# Reading an antibody interface with a DUF2007 protein

The target is a small DUF2007 domain-containing protein from Actinomycetota, or possibly one domain of it. Its binding site spans helical surfaces rich in acidic residues, a glutamate on a strand, and a loop with aromatic, polar and charged side chains.

Target sequence: MVVRIAIWSLFDSKTTRDELRESLADLDAPSAWLWNEGNERFGAVSFGGNQPEAFERARELIGRDPDAYEEFDAL

Starting antibody Fv: VH: EVKLVESGGGLVQPGGSRKLSCAASGFTFSYFGMAWVRQAPGKGPEWVAFISSKGNKKYYADTVTGRFTISRENAKNTLYLEMSSLRSEDTAMYYCARGTPGSSPGRLLEYWGQGTSVTVSS VL: DVVMTQTPLSLPVSLGDQASISCRSSQSLLNSDGYNYLHWYLQKPGQSPKLLIYKASFRDSGVPDRFSGSGSGTDFTLKISRVEAEDLGVYFCSQSLQGPATFGGGTKLEIK

All structures and changes in binding described here come from computation, not measurement. Numbering is sequential along each chain. Antibody residues are labelled VH or VL, and unlabelled residues belong to the target. Each mutant is made from the best design so far, called the template, and compared with it.

## 1. VL Y35R

VL Tyr35, in CDR-L1, hydrogen-bonds to the Phe11 backbone and to Glu40, which it also lies against. The predicted effect of Y35R on binding is favorable, and this mutant becomes the template. Arginine keeps the backbone bond, rests against Phe11 and forms a salt bridge with Glu40. Giving that carboxylate a positive partner probably explains the gain.

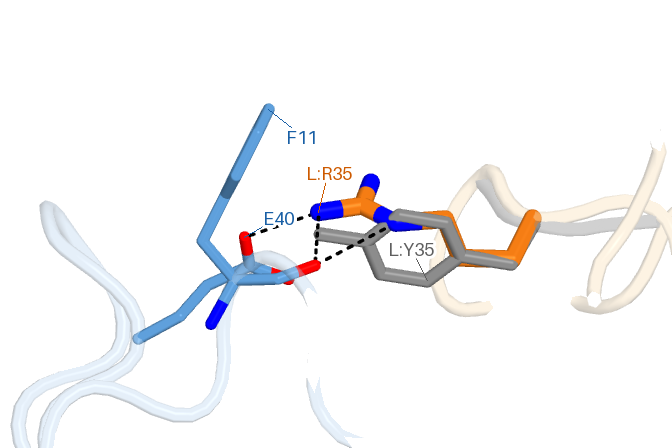
VL Y35R beside Phe11 and Glu40, with the old side chain gray, the new one orange and target residues blue. Each close-up shows one of several predicted models, with close polar atoms joined by dashes; the text goes by what most predictions agree on, which may be fewer bonds.

## 2. VH T28N/E110K

VH Thr28, in CDR-H1, hydrogen-bonds to Glu60 through both backbone and side chain, while VH Glu110, in CDR-H3, forms a salt bridge with Lys14. Modeling suggests that, upon T28N/E110K, the antibody loses much of its affinity. No reliable complex emerges. Repulsion between the new lysine and Lys14 is a plausible cause, though either mutation could contribute.

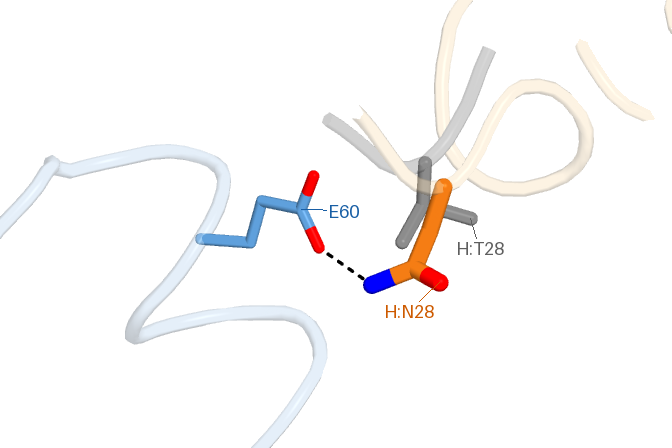
VH T28N and target Glu60.

## 3. VH K54H/G102E and VL Y54G

VH Lys54, in CDR-H2, pairs with Asp26, and the backbone of VH Gly102, in CDR-H3, bonds to Ser23. The framework residue VL Tyr54 bonds to the Asp12 backbone and lies against Lys14. Introducing these mutations is expected to lower binding sharply. The antibody cannot be placed with confidence, but the changes may remove a salt bridge and aromatic packing while bringing negative charge to an acidic surface.

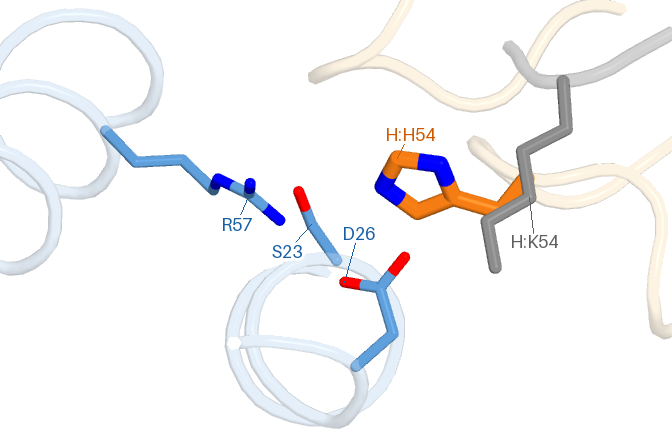
VH K54H with target Ser23, Asp26 and Arg57.

## 4. VH K54S/P101R and VL Y54L

VH Lys54 and VL Tyr54, the partners of Asp26 and the Asp12 loop, change again, along with VH Pro101, a CDR-H3 residue touching Thr15 and Leu61. With the template as the baseline, predicted affinity falls steeply, and the binding geometry is uncertain. Serine cannot form a salt bridge, leucine lacks tyrosine's hydroxyl, and arginine is much bulkier than proline. Any of these could matter.

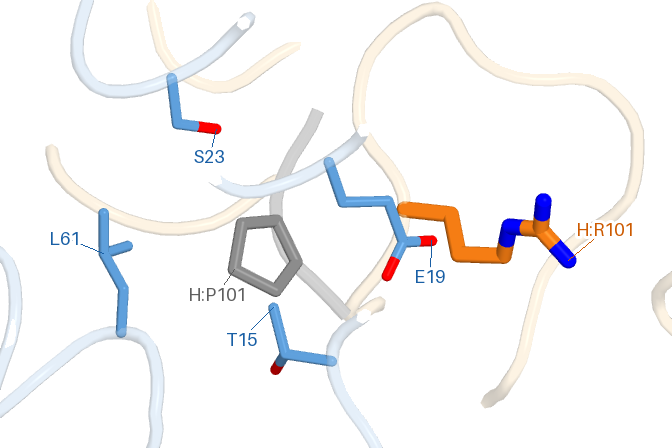
VH P101R, laid onto the earlier design's pose, near Thr15, Glu19, Ser23 and Leu61.

## 5. VL Y37N

VL Tyr37, in CDR-L1, rests against Thr16. For Y37N, the prediction is essentially no effect, so the template stays. Asparagine makes no lasting contact with the target, which suggests that the ring's contact contributes little.

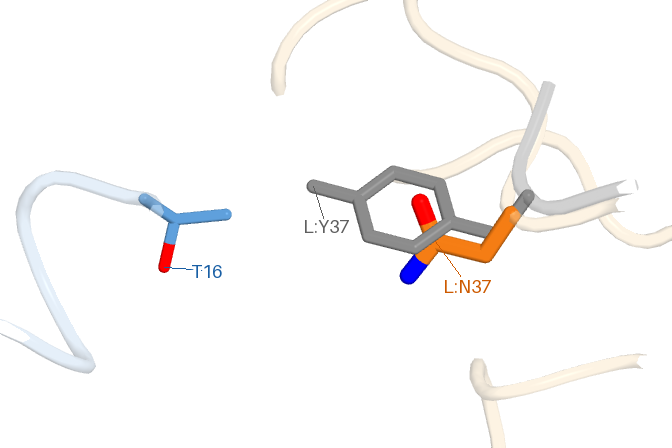
VL Y37N and target Thr16.

## 6. VH T28F and VL D33H/F58E

VH Thr28 bonds to Glu60, VL Asp33 in CDR-L1 only grazes Glu40, and VL Phe58 in CDR-L2 lies against Phe11 and Asp12. Modeling suggests that with these mutations the antibody suffers a large loss of affinity. There is no dependable structure to inspect. T28F removes a hydrogen-bonding hydroxyl and F58E puts an acid where a ring met Asp12, so both are reasonable suspects.

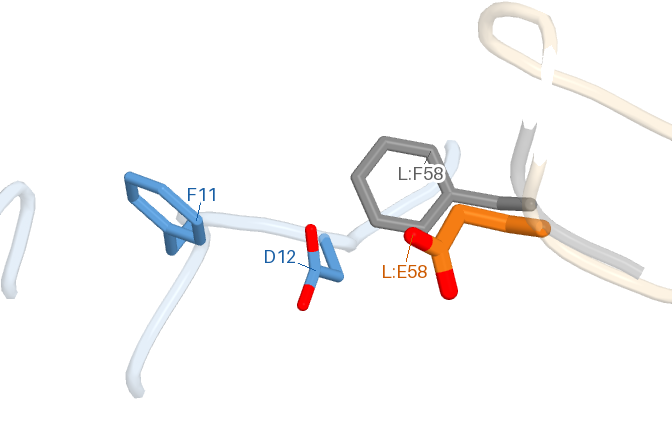
VL F58E with target Phe11 and Asp12.

## 7. VH P101E

VH Pro101 contacts Thr15 and Leu61. Introducing P101E is predicted to leave binding about the same, and it is not carried forward. Glutamate lies against Glu19 and close to the like charge of Glu22. Nearby, VH Thr100 gains a backbone hydrogen bond to Thr15, while VH Ser103 loses one to Glu22. These gains and losses may roughly cancel.

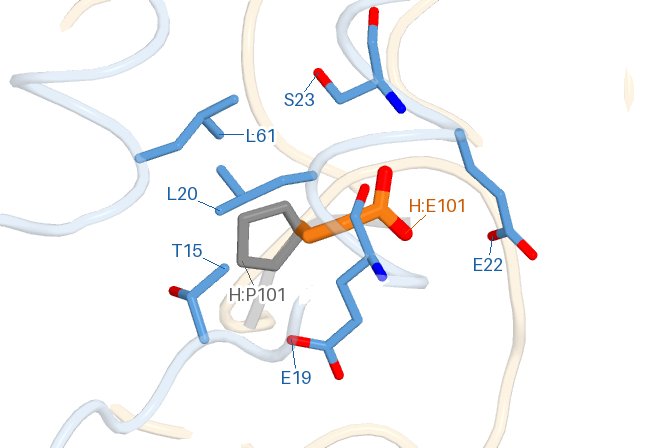
VH P101E among target residues including Thr15, Glu19, Glu22 and Leu61.

## 8. VH S103H/R107H and VL Y54W

In CDR-H3, VH Ser103 hydrogen-bonds to Glu22, and VH Arg107 forms salt bridges with Glu19 and Glu22. VL Tyr54 contacts Asp12 and Lys14. Together, the mutations keep computed affinity near baseline, and the template is unchanged.

VH His103 hydrogen-bonds to Glu22 and VH His107 to Glu19. VL Trp54 covers Asp12, Ser13 and Lys14 without the old hydrogen bond, and VL Phe58 loses contact with Phe11. The new packing and bonds may offset the lost interactions.

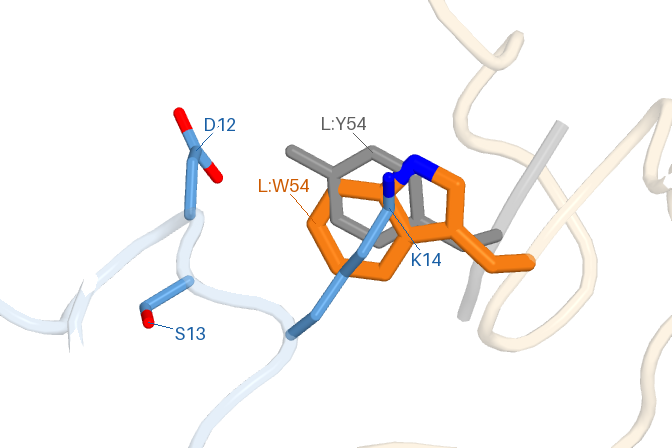
VL Y54W with target Asp12, Ser13 and Lys14.

## 9. VH T100Y/R107S

VH Thr100, in CDR-H3, touches Lys14 and bonds to Glu19, while VH Arg107 pairs with Glu19 and Glu22. The computed effect of T100Y/R107S is favorable, and both mutations enter the template.

VH Tyr100 lies against Lys14 and Thr15, whereas VH Ser107 has no persistent contact. VH Pro101 trades Thr15 for Ser23, to which VH Gly102 no longer bonds. The salt bridges appear dispensable here, perhaps because the ring fills the interface better, but neither mutation is tested alone.

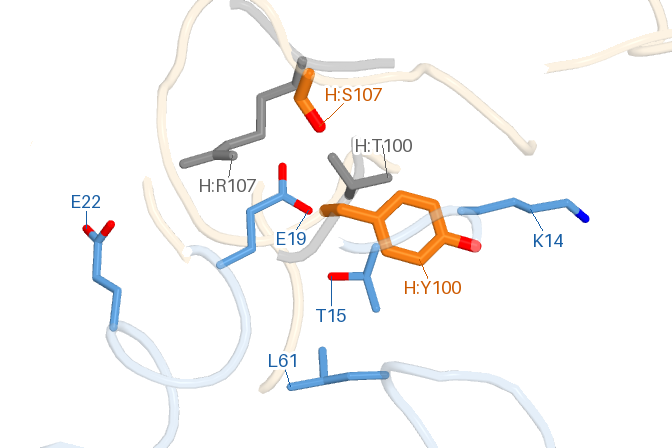
VH T100Y/R107S with target Lys14, Thr15, Glu19, Glu22 and Leu61.

## 10. VH F27Y and VL F58D

VH Phe27, in CDR-H1, just reaches Glu60, and VL Phe58 covers Phe11 and Asp12. Modeling suggests that, upon these mutations, the antibody loses a great deal of affinity.

VH Tyr27 remains a marginal contact, but VL Asp58 gives up the packing and sits near Asp12. The salt bridges from VH Lys54 to Asp26 and VL Arg35 to Glu40 also disappear. As in mutant 6, an acid at VL position 58 is a likely, though unisolated, cause.

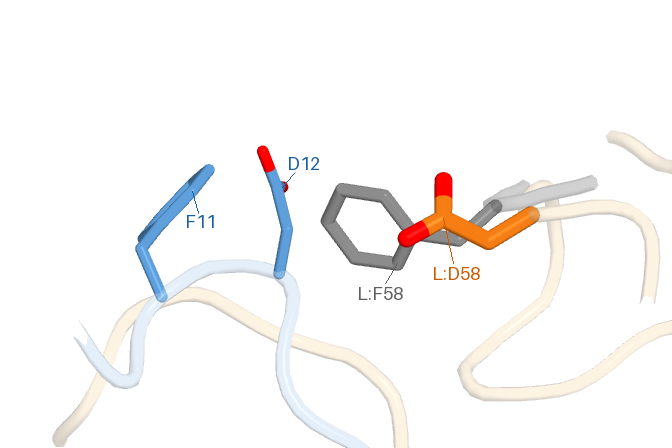
VL F58D with target Phe11 and Asp12.

## 11. VH Y31N/Y100W/G102P

VH Tyr31, in CDR-H1, rests on Arg57 and Glu60, VH Tyr100 touches Lys14 and Thr15, and VH Gly102 skims Glu19 and Glu22. Introducing Y31N/Y100W/G102P is expected to lower binding greatly.

Yet VH Asn31 bonds to Arg57 and Glu60, VH Trp100 bonds to Thr15 and Glu19 and reaches Ser23 and Leu61, and VH Pro102 meets Ser23. VH Pro101 loses Ser23 and Leu61. These contacts do not readily explain the result, although strain in CDR-H3 is possible.

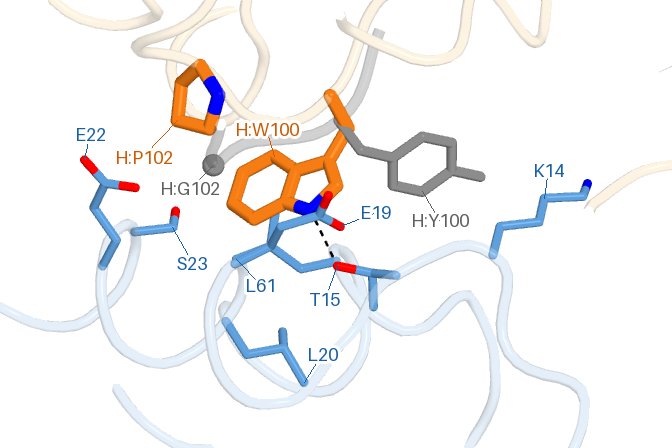
VH Y100W/G102P among target residues including Thr15, Glu19, Ser23 and Leu61.

## 12. VL N31D

VL Asn31, in CDR-L1, has no stable contact with the target. Relative to the template, N31D keeps predicted affinity about level and is not retained. Aspartate makes no stable contact either, so its charge is probably too distant to matter.

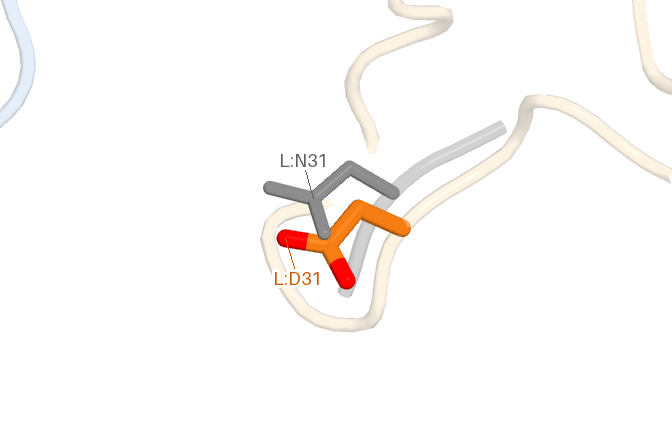
VL N31D, with no target residue close enough to draw.

## 13. VH S30G/L108P and VL D33N

VH Ser30, in CDR-H1, has no regular target partner. VH Leu108, in CDR-H3, touches Lys14, and VL Asp33 grazes Glu40. The prediction for this combination is favorable, making it the template.

The antibody shifts on the target. VL Asn33 hydrogen-bonds to Glu40, VH Pro108 still touches Lys14, and VH Gly30 remains without a partner. VH Tyr100 now faces Glu19 and Glu22, VH Ser52 meets Glu22, and the VH Tyr31 backbone bonds to Ser23. Meanwhile, VH Pro101 leaves Ser23 and Leu61, and VH Lys54 approaches the like-charged Arg57. Removing an acid beside Glu40 plausibly helps, but glycine and proline may also reshape their loops.

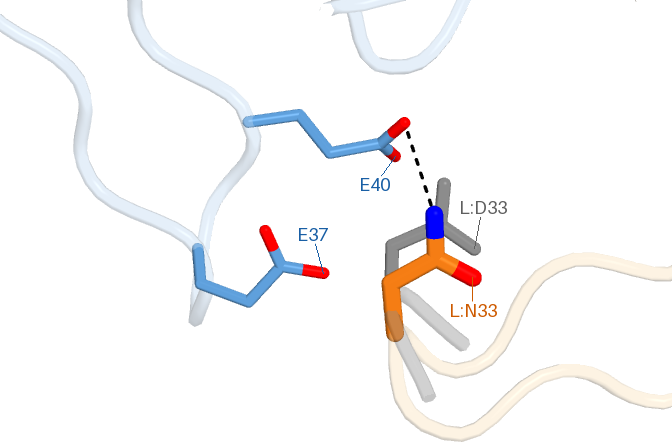
VL D33N near Glu37 and Glu40, with the earlier binder laid onto the mutant's pose.

## 14. VH Y100N and VL F58H

VH Tyr100 lies against Glu19 and Glu22 and hydrogen-bonds to the latter, while VL Phe58 covers Phe11 and Asp12. Modeling suggests that with both replaced the antibody loses affinity. VH Asn100 keeps only Glu19, and VL His58 only Asp12. Each smaller side chain gives up a partner, so both may share the cost.

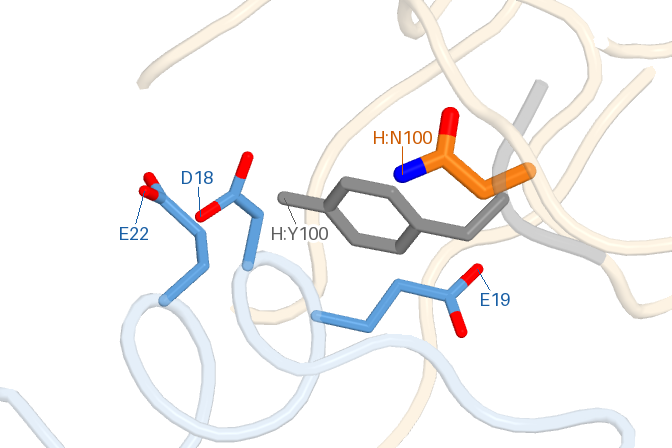
VH Y100N with target Asp18, Glu19 and Glu22.

## 15. VL Y37T/K55D

VL Tyr37 now only brushes Thr16 and Glu40. VL Lys55, in CDR-L2, bonds to the backbones of Leu10, Phe11 and Ser13 and forms a salt bridge with Glu40. Introducing Y37T/K55D is predicted to weaken binding severely.

VL Thr37 makes no lasting contact, and VL Asp55 scarcely reaches Ser13. VL Arg35 picks up bonds to the Phe11 and Ser13 backbones, and VH Lys57 pairs with Glu22, apparently without compensating. The charge reversal is the likelier cause, since Y37N was tolerated, though in an earlier template.

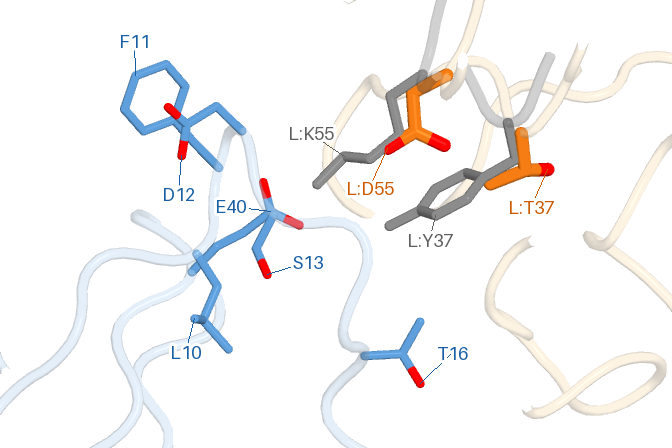
VL Y37T/K55D with target Leu10 to Ser13, Thr16 and Glu40.

## 16. VH F27N/Y100N

VH Phe27 lightly touches Glu60, and VH Tyr100 engages Glu19 and Glu22. With the template as the baseline, F27N/Y100N lowers computed affinity by a wide margin.

VH Asn27 has no steady partner, and VH Asn100 again keeps only Glu19. VH Thr28 touches Glu60 but loses its hydrogen bonds, and VH Ser52 leaves Glu22. The drop exceeds that of mutant 14, which shares Y100N, hinting that VH Phe27 supports the shape of CDR-H1.

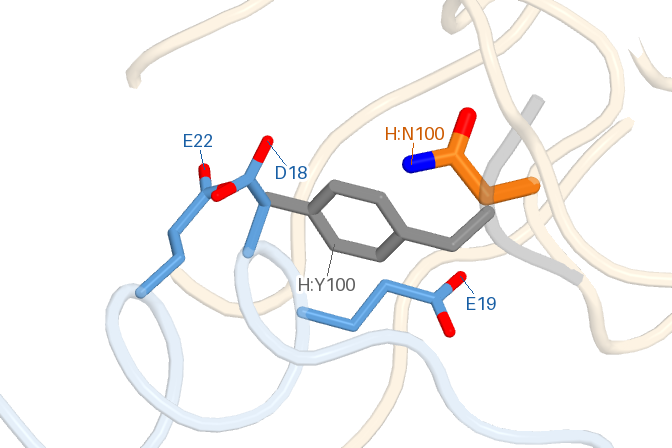
VH Y100N in this mutant, beside Asp18, Glu19 and Glu22.

## 17. VL F58Y

VL Phe58 lies against Phe11 and Asp12. For F58Y, the prediction is no appreciable effect, and the template stands. Tyrosine keeps both contacts, suggesting that the ring does the work and the hydroxyl adds little.

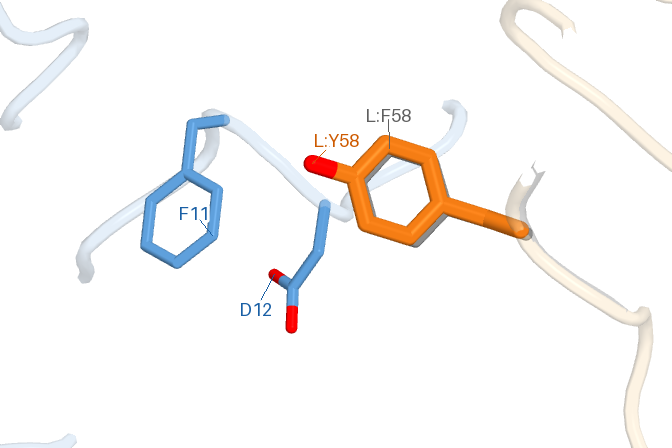
VL F58Y with target Phe11 and Asp12.

## The final design and what the target wants

The best design is mutant 13, carrying VH S30G/T100Y/R107S/L108P and VL D33N/Y35R. Its predicted binding is far better than that of the starting antibody, and its interface is modeled with confidence.

Final sequence: VH: EVKLVESGGGLVQPGGSRKLSCAASGFTFGYFGMAWVRQAPGKGPEWVAFISSKGNKKYYADTVTGRFTISRENAKNTLYLEMSSLRSEDTAMYYCARGYPGSSPGSPLEYWGQGTSVTVSS VL: DVVMTQTPLSLPVSLGDQASISCRSSQSLLNSNGRNYLHWYLQKPGQSPKLLIYKASFRDSGVPDRFSGSGSGTDFTLKISRVEAEDLGVYFCSQSLQGPATFGGGTKLEIK

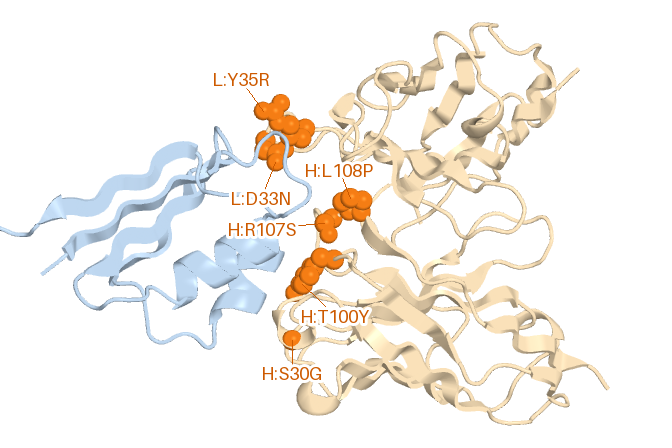
The final complex, with the target pale blue, the antibody pale orange and side chains that differ from the start as orange spheres.

Around Glu40 and the backbone from Leu10 to Ser13, the predictions favor positive or neutral hydrogen-bond donors: VL Arg35, VL Lys55 and VL Asn33. Only the arginine's benefit is shown in isolation. They also favor aromatic rings against this loop, with phenylalanine or tyrosine at VL position 58 and tyrosine, or perhaps tryptophan, at VL position 54. Lys14 takes an acidic partner, VH Glu110, and packing from VH Pro108.

On the helical side, the favored design places VH Tyr100 against Glu19 and Glu22, with VH Ser53 also bonding to Glu22 and VH Lys54 pairing with Asp26. VH Thr28 offers Glu60 a hydroxyl, while the rings of VH Tyr31 and VH Phe32 cover Arg57, Glu60 and Leu61.

The predictions argue against acids at VL positions 55 and 58, lysine at VH position 110, and loss of the rings at VH positions 27 and 100 or VL position 54, although each warning comes from combined mutations. Nor do they reward contacts for their own sake: the mutant with VH Trp100 reaches new partners yet is predicted to bind far more weakly.